# Side-chain substitutions in a minibinder against a Paraburkholderia DUF4019 protein

An exposed β-strand poses a particular chemical problem. Its backbone amides and carbonyls can hydrogen-bond to a partner strand, but water satisfies them too, so a binder must also suit the side chains around them. The target here, a DUF4019 domain-containing protein from Paraburkholderia, presents such a strand beside the start of a helix. All structures and changes in binding described below are computational predictions, not measurements.

Target sequence: MKHRFTKLAATTLLMSFAAGAMAAGTSADELLHDADAVLQQIDASHGGALWDNAAPFVKTKFERAQFITQLQQQRQSYGAVSSRGWASVTRLQYTNSHDVPDGLYANVDYASHTTDGQTVFELVSFRLESDGQWRLVGYNARRNQERNATVQPAAPKP

Starting minibinder, 81 residues: MKLTIVKIKKDTDGYQRILLKDEEAEVDTYYYLRLEEDDDGVVTAQFYTEDGELLLTINDERLNKLSPGERADKAIAKIEA

This is the structural model for those sequences.
Amino acid sequence: MKHRFTKLAATTLLMSFAAGAMAAGTSADELLHDADAVLQQIDASHGGALWDNAAPFVKTKFERAQFITQLQQQRQSYGAVSSRGWASVTRLQYTNSHDVPDGLYANVDYASHTTDGQTVFELVSFRLESDGQWRLVGYNARRNQERNATVQPAAPKP
Amino acid sequence: MKLTIVKIKKDTDGYQRILLKDEEAEVDTYYYLRLEEDDDGVVTAQFYTEDGELLLTINDERLNKLSPGERADKAIAKIEA
């Protein structure tokens, strides 16, 4: 019974698929550009700019100081970065999630090299808002990329 | 079918692997698109089922000059046609 209501709601989604197929955010290049800007702001400790770019739901769930401090603590857990290279762009459609609002989300992952010779994986997460802009959801830095490897553990090699 | 990009990954050798979802399938159905660039800068796109069956190879020199996102979009458009 509930699946039939879901399929009726999916009919509404089908009516919007033509706009979604060619809508803003279909290209990875926009996400790469936006994530690079976020990383520059994190490096410069521009917490106000990071907060101003945060998705509306983030602003309702977090205090401004908590959000900024958490992002800066993540970044400061690793030393100076000498270079960055993008590793992946992932798009995630969430529906009926208990943790986040429904919507299209994106993860941009970087392989970053510290000046002391370590590799750090930096993840920037976004939500696509109704104005067509990707807004910041979060930032996570970790040493193990597998933490963000999602749908490809058994992907065949070409 | 209607393919959307789930993930674009860049390998250390510069290859792009693109995970695609068919939005029209009733069961979650995924494909892979692999973009390989040779020493001369020629890009070949290979379209696979999730299980690794090659379905289509695209050789189009216009892919050679495109950004990562544009390459994916162009290759998808050719597959959907």
């Amino acid at each position: 019974m509930k699946h039939r209501f879901t399929k009726l709601a999916a009919t509404t989604l089908l009516m919007s698929f033509a706009a979604g197929a060619m809508a803003a955010g279909t290209s990875a290049d926009e996400l790469l550009h936006d994530a690079d800007a976020v990383l520059q702001q994190i490096d410069a400790s521009h917490g106000g700019a990071l907060w101003d770019n945060a998705a509306p739901f983030v602003k309702t769930k977090f205090e401004r100081a908590q959000f900024i401090t958490q992002l800066q603590q993540q970044r400061q857990s690793y030393g100076a970065v000498s270079s960055r290279g993008w590793a992946s762009v992932t798009r995630l459609q969430y529906t009926n999630s208990h943790d986040v609002p429904d919507g299209l989300y994106a993860n941009v992952d970087y392989a970053s090299h510290t000046t002391d010779g370590q590799t750090v994986f930096e993840l920037v997460s976004f939500r696509l808002e109704s104005d067509g802009q990707w807004r910041l959801v979060g930032y996570n830095a970790r040493r193990n990329q597998e933490r963000n490897a999602t749908v490809q553990p058994a992907a065949p090699k070409p | 079918m209607k393919l959307t990009i789930v993930k674009i990954k860049k390998d250390t050798d510069g290859y792009q692997r693109i995970l695609l979802k068919d939005e029209e399938a009733e069961v979650d159905t995924y494909y892979y698109l692999r973009l390989e660039e040779d020493d001369d800068g020629v890009v070949t796109a290979q379209f696979y089922t999730e299980d690794g069956e090659l379905l289509l190879t695209i050789n189009d020199e216009r892919l050679n000059k495109l950004s990562p996102g544009e390459r994916a979009d162009k290759a998808i458009a050719k597959i959907e046609a």

The binder's first strand pairs with the target strand that runs from G85 to R91, with backbone hydrogen bonds from binder V6, I8 and K10 to target R91, V89 and A87, respectively. Binder I8, K10 and P68 lie against target W86, while binder S67 and G69 hydrogen-bond to D29 in the target helix. Each candidate is made from the running best and compared with it. Substitutions are always in the binder, and target residues are identified as such.

## I5D

I5, in the first strand, only grazes target R91. With aspartate in its place, predicted affinity decreases, and the starting design is retained. No reliable pose emerges. Although a carboxylate could pair with arginine, the loss of a hydrophobic, strand-favoring side chain may matter more.

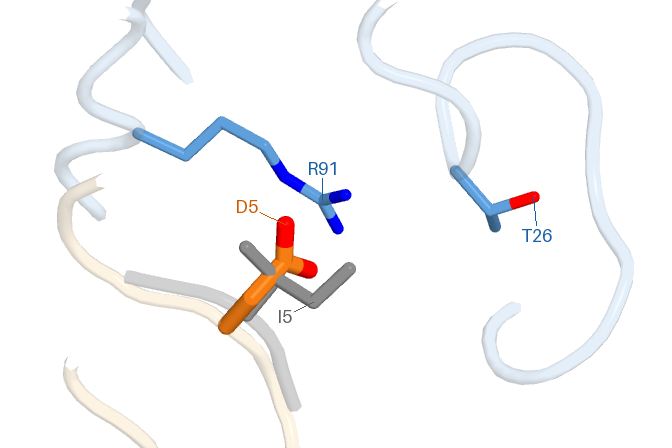
I5D overlaid on the earlier pose near target T26 and R91, with the old side chain in gray, the new one in orange and target residues in blue. These views use one predicted model apiece and draw its polar contacts as dashes; the description keeps to bonds found in a majority of the models.

## K2I+K10F+G69K

Loop residue K2 has no stable target contact, K10 meets target W86 and A87, and G69, in the first helix, bonds through its backbone to target D29. The calculation disfavors this candidate, and it is set aside. Its placement is uncertain. Crowding at position 69 or a poor fit of phenylalanine at 10 could be responsible.

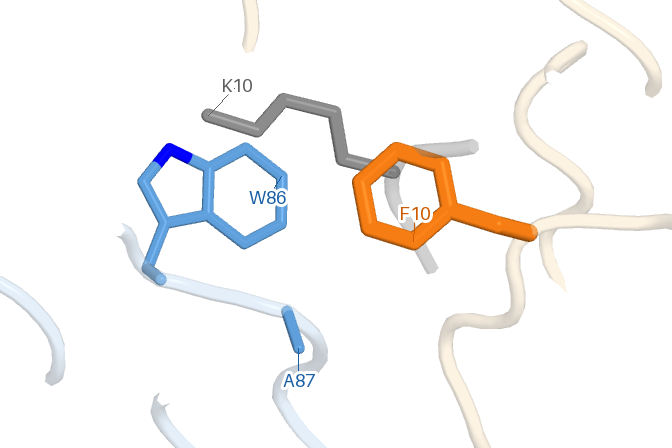
K10F overlaid on the earlier pose, beside target W86 and A87.

## E70L

E70, near the start of the first helix, makes marginal contact with target D29. The leucine variant is less likely to bind, by the model, and is not kept. It has no dependable pose, but the result suggests that simply removing a negative charge near the aspartate is insufficient, perhaps because leucine suits this polar spot poorly.

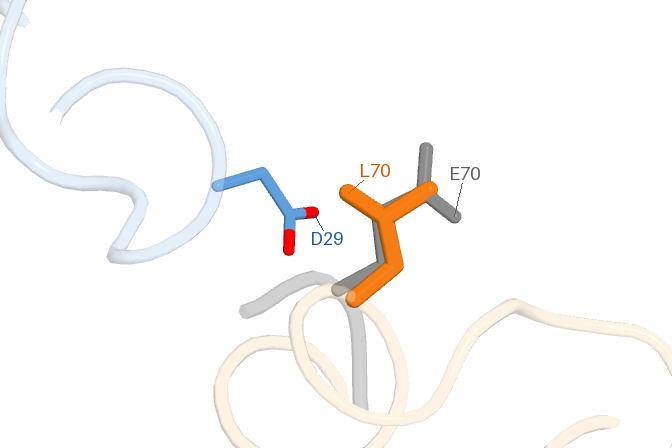
E70L superimposed on the earlier pose, with target D29.

## V6S+D51E+G52P

V6 pairs with the backbone of target R91. In a loop, D51 has no persistent partner and G52 brushes target P156. Predicted affinity decreases when all three are replaced, so the starting design stands. The model cannot place this candidate securely. Serine favors strands less than valine does, and proline may strain the loop, but their effects are not separated.

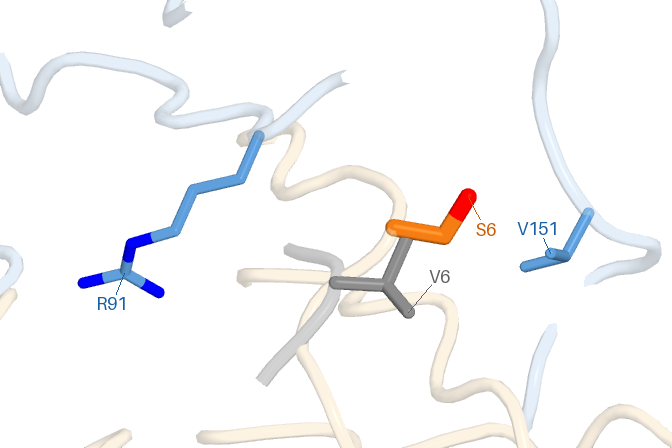
V6S with target R91 and V151.

## E70K

Lysine replaces the helix glutamate that lies at the edge of contact with target D29. The modelled interface improves, and this candidate becomes the running best. In a shifted pose, the backbone of K70 hydrogen-bonds to target D29, and K10 gains a hydrogen bond to the backbone of target W86. Since leucine did not help, the likely benefit is a positive charge near the aspartate, although no salt bridge appears.

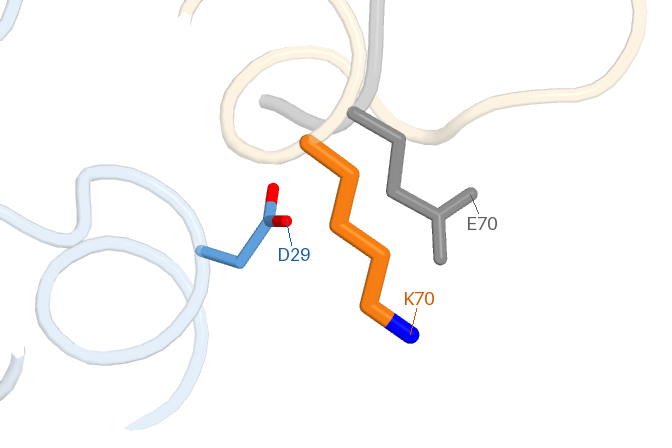
E70K beside target D29.

## I8Y

I8, in the middle of the paired strand, rests against target W86 and bonds to the backbone of target V89. Tyrosine here is strongly disfavored by the calculation and is not carried forward. No credible pose remains, plausibly because the large ring cannot fit while the strands stay paired.

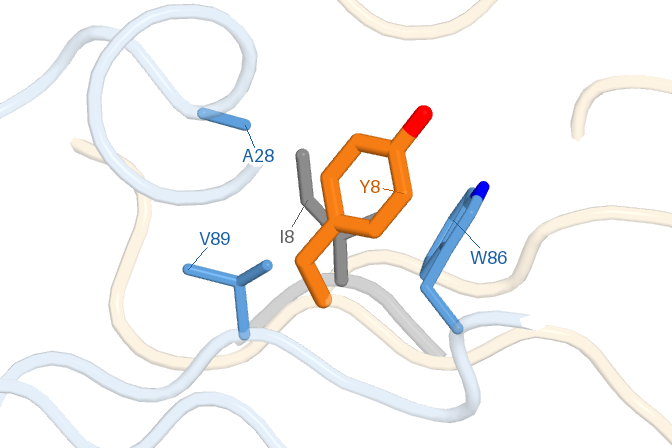
I8Y overlaid on the earlier pose, among target A28, W86 and V89.

## N59D+P68L

N59 is a loop residue without a regular target contact, whereas P68 begins the first helix and leans on target W86. Predicted affinity decreases sharply, leaving the running best unchanged. The complex is poorly defined. Leucine may disturb a compact fit against the tryptophan, though the added charge at 59 could contribute.

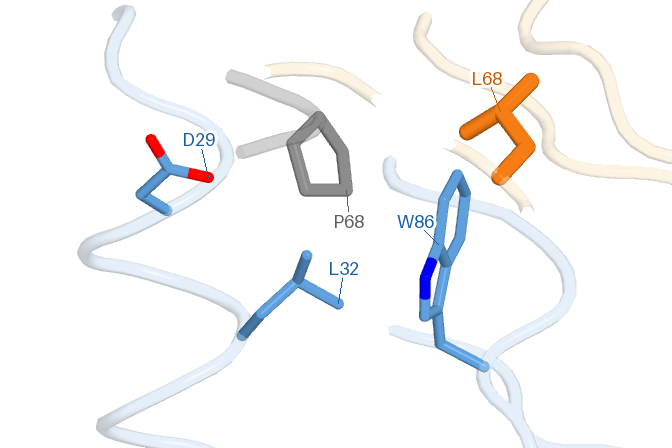
P68L superimposed on the earlier pose, with target D29, L32 and W86.

## K7I+K10E

In the first strand, K7 lies against target T90, while K10 touches target W86 and bonds to the backbone of both that residue and target A87. By the model, this candidate is far less likely to bind, and it is dropped. There is no trustworthy pose to inspect. Glutamate cannot donate lysine's side-chain hydrogen bond, which is one possible cause alongside the change at 7.

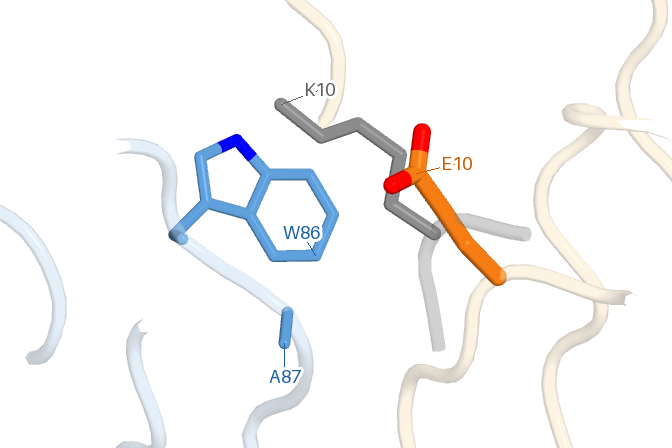
K10E overlaid on the earlier pose, next to target W86 and A87.

## V6L+K7V+G69Y

V6 and K7 meet R91 and T90 on the target strand, and the backbone of G69 bonds to target D29. The modelled interface deteriorates greatly, and none of the substitutions is kept. The binder finds no settled position. A tyrosine in place of glycine could collide with the target helix, but the strand substitutions may share the blame.

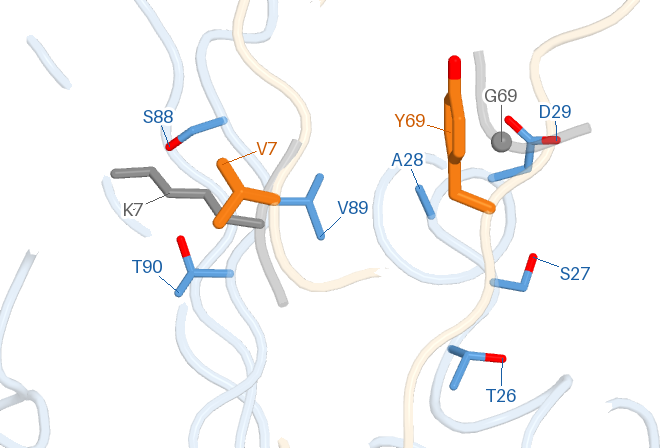
G69Y and K7V overlaid on the earlier pose, with target T26 to D29 and S88 to T90.

## K10M

K10, which lies along target W86 and bonds to the target backbone at W86 and A87, is now replaced alone. A large decrease in predicted affinity follows, so lysine stays. The new contacts cannot be assigned reliably. Methionine is similarly long and flexible, which suggests that lysine's charged, hydrogen-bonding tip is what matters.

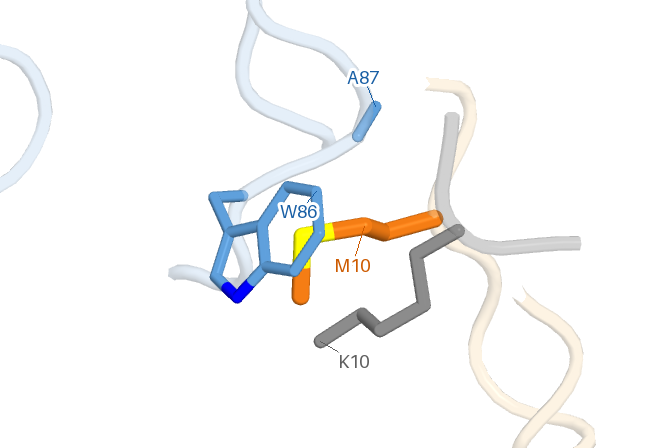
K10M superimposed on the earlier pose, with target W86 and A87.

## K2W

Tryptophan replaces K2, which has no lasting target contact from its N-terminal loop. Predicted affinity is essentially unchanged, and the E70K design remains the running best. The pose shifts and W2 meets target F5, but this contact outside the main site apparently adds little.

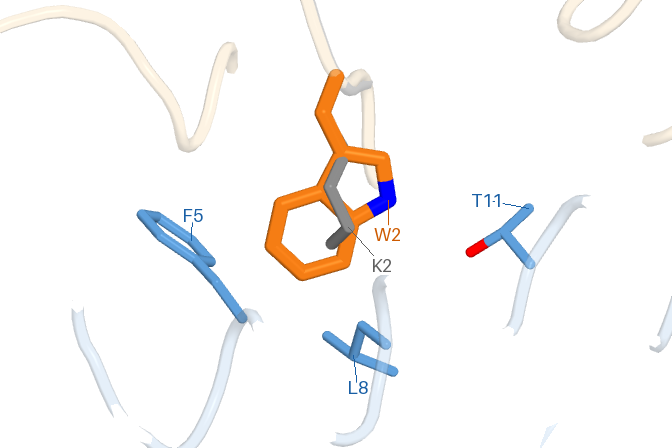
K2W with target F5, L8 and T11, the old binder overlaid on the new pose.

## K10R+D11L+R34Y

K10 engages target W86 and A87, while neither its strand neighbor D11 nor R34, in the third strand, contacts the target consistently. The calculation strongly favors this combination, which becomes the running best. The pose shifts, R10 preserves lysine's interactions, and L11 and Y34 gain no stable partner. The contacts therefore do not explain the gain, which might arise within the binder's own fold.

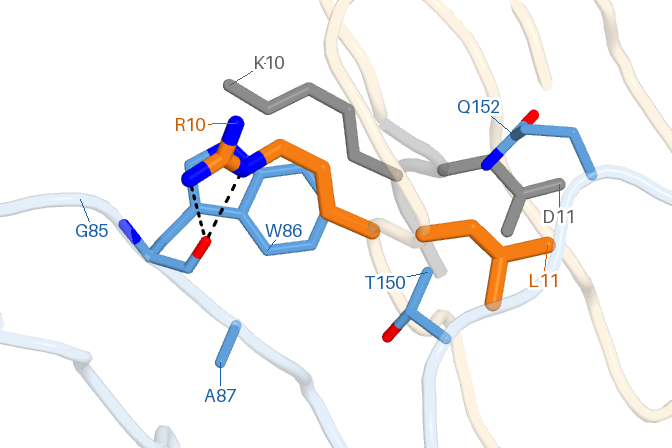
K10R and D11L with target G85, W86, A87, T150 and Q152.

## R10K+Y48F

R10, at target W86 and A87, returns to lysine, and Y48, a fourth-strand residue with no regular target contact, loses its hydroxyl. This candidate is less likely to bind, by the model, and is not adopted. The pose moves, but K10 keeps the same interactions and F48 acquires none, so the contacts do not identify a cause.

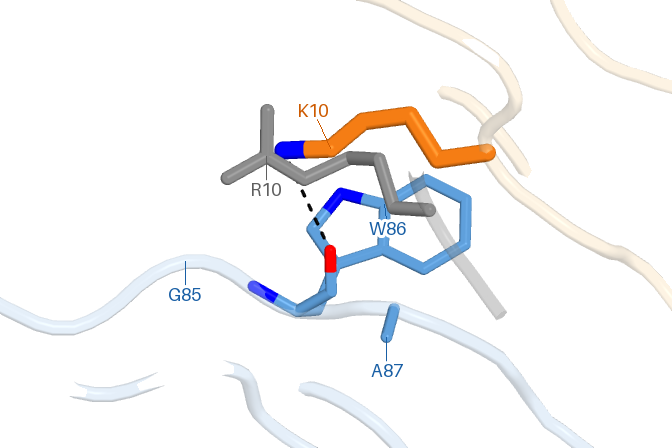
R10K beside target G85, W86 and A87.

## I8V+Y32A

I8 touches target W86 and pairs with target V89. Binder Y32, in the third strand, has no stable target contact in the running best. Shortening both makes the modelled interface deteriorate markedly, and both are left as they were. V8 retains isoleucine's contacts, but the pose shifts and P68 parts from target L32. The smaller side chains may leave gaps at the interface or within the binder.

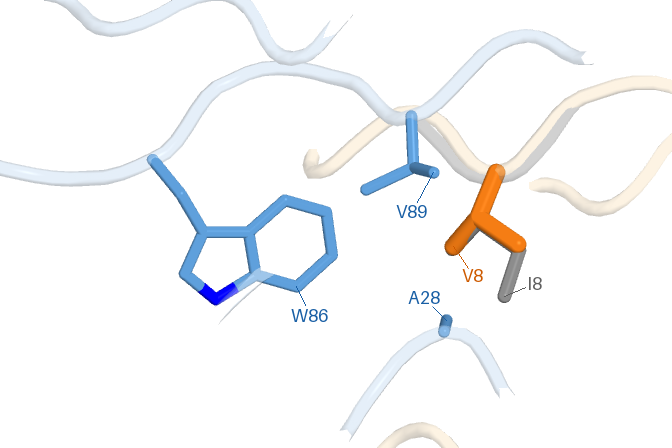
I8V with target A28, W86 and V89, the old binder overlaid on the new pose.

## Y34V

Y34, in the third strand, has no persistent partner on the target. Predicted affinity decreases with valine, so tyrosine is retained. Valine likewise makes no stable contact, although the pose changes. This single substitution shows that the position matters to the prediction, perhaps because the aromatic ring supports the binder's shape.

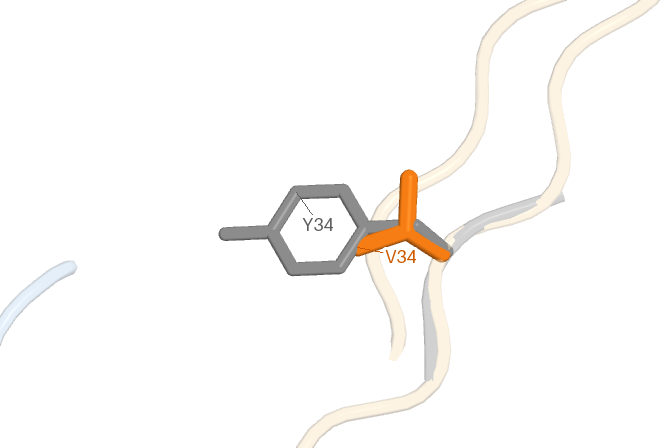
Y34V, with the old binder overlaid on the new pose and no target residue near enough to draw.

## K2M+K9R+R10A

K2 has no steady partner, K9 lightly touches target W86, A87 and S88, and R10 bonds to the target backbone at W86 and A87. The candidate is disfavored by the calculation, and the running best holds. In a shifted pose, M2 remains free and R9 also grazes target N148 and T150. A10 keeps the strand pairing and touches target W86 and A87, but loses the hydrogen bond to W86. That loss may outweigh a new salt bridge from binder E36 and a hydrogen bond from binder Q46, both to target K157.

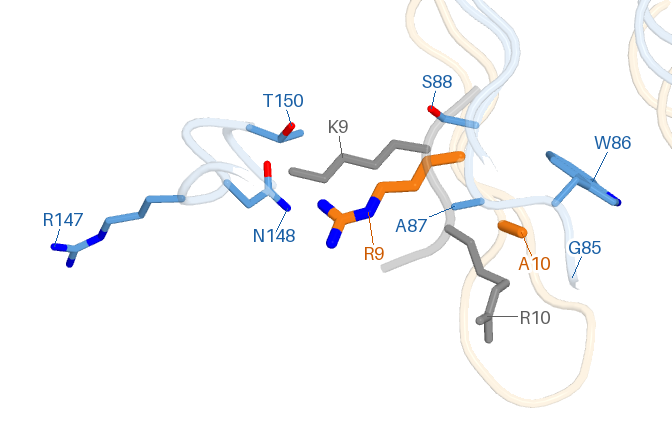
R10A and K9R with target G85 to S88, R147, N148 and T150.

## R10K+A72I

R10, engaged with target W86 and A87, becomes lysine, and A72, a first-helix residue without a stable target contact, becomes isoleucine. Predicted affinity increases greatly, making this the running best. K10 keeps the hydrogen bonds and also rests against target A87, while I72 reaches target A28. As the pose shifts, binder I5, I8 and Q16 settle against target A28, V89 and W86, respectively. Binder K7, P68 and G69 lose their respective contacts with target T90, L32 and D29. Better hydrophobic filling around target A28 is a plausible explanation, particularly as R10K also appears in a disfavored candidate, but A72I is not tested alone.

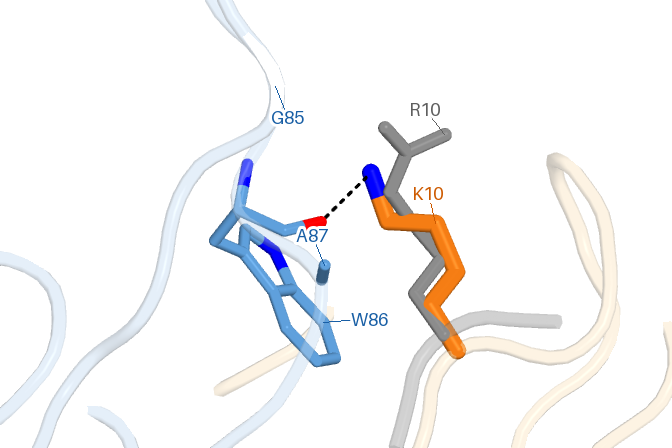
R10K with target G85, W86 and A87.

## The overall best design and what the predictions favor

The overall best design is D11L+R34Y+E70K+A72I. By the model, it is far more likely to bind than the starting design, and its interface is predicted with confidence.

Final sequence: MKLTIVKIKKLTDGYQRILLKDEEAEVDTYYYLYLEEDDDGVVTAQFYTEDGELLLTINDERLNKLSPGKRIDKAIAKIEA

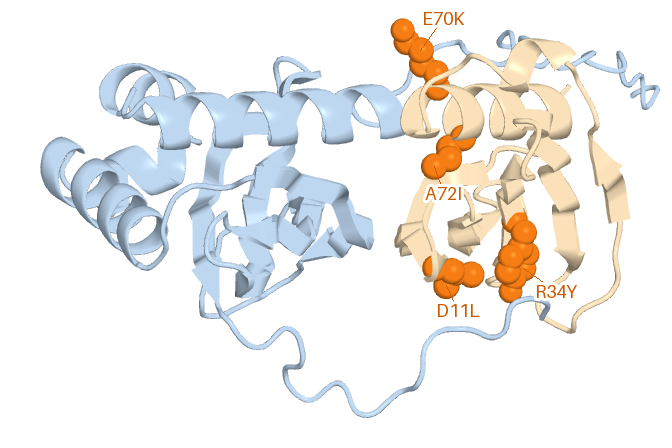
The whole final complex, with the target in pale blue, the binder in pale orange and side chains that differ from the start as orange spheres.

The predictions favor a binder strand that pairs through positions 6, 8 and 10 with target R91, V89 and A87. Strand-forming hydrophobic residues suit its first part, with isoleucine at 5 and 8 and valine retained at 6. Position 10 appears to need a long, positively charged hydrogen-bond donor, lysine or arginine, that can lie along target W86 and reach its backbone. Binder Q16 adds to the cover of that tryptophan.

At the target helix, the favored arrangement places lysine at 70 beside target D29, isoleucine at 72 against target A28, and aspartate at 73, which hydrogen-bonds to target S27 and the backbone of target A28 and D29. Farther away, binder Y48 rests against target P158, and tyrosine is preferred to valine at 34 despite making no stable target contact.

The calculations argue against aspartate at 5, tyrosine at 8, leucine at 70 and an uncharged or acidic residue at 10. Replacing V6 or P68, enlarging G69 and shrinking I8 together with Y32 also appear unfavorable, although that evidence comes only from combined substitutions.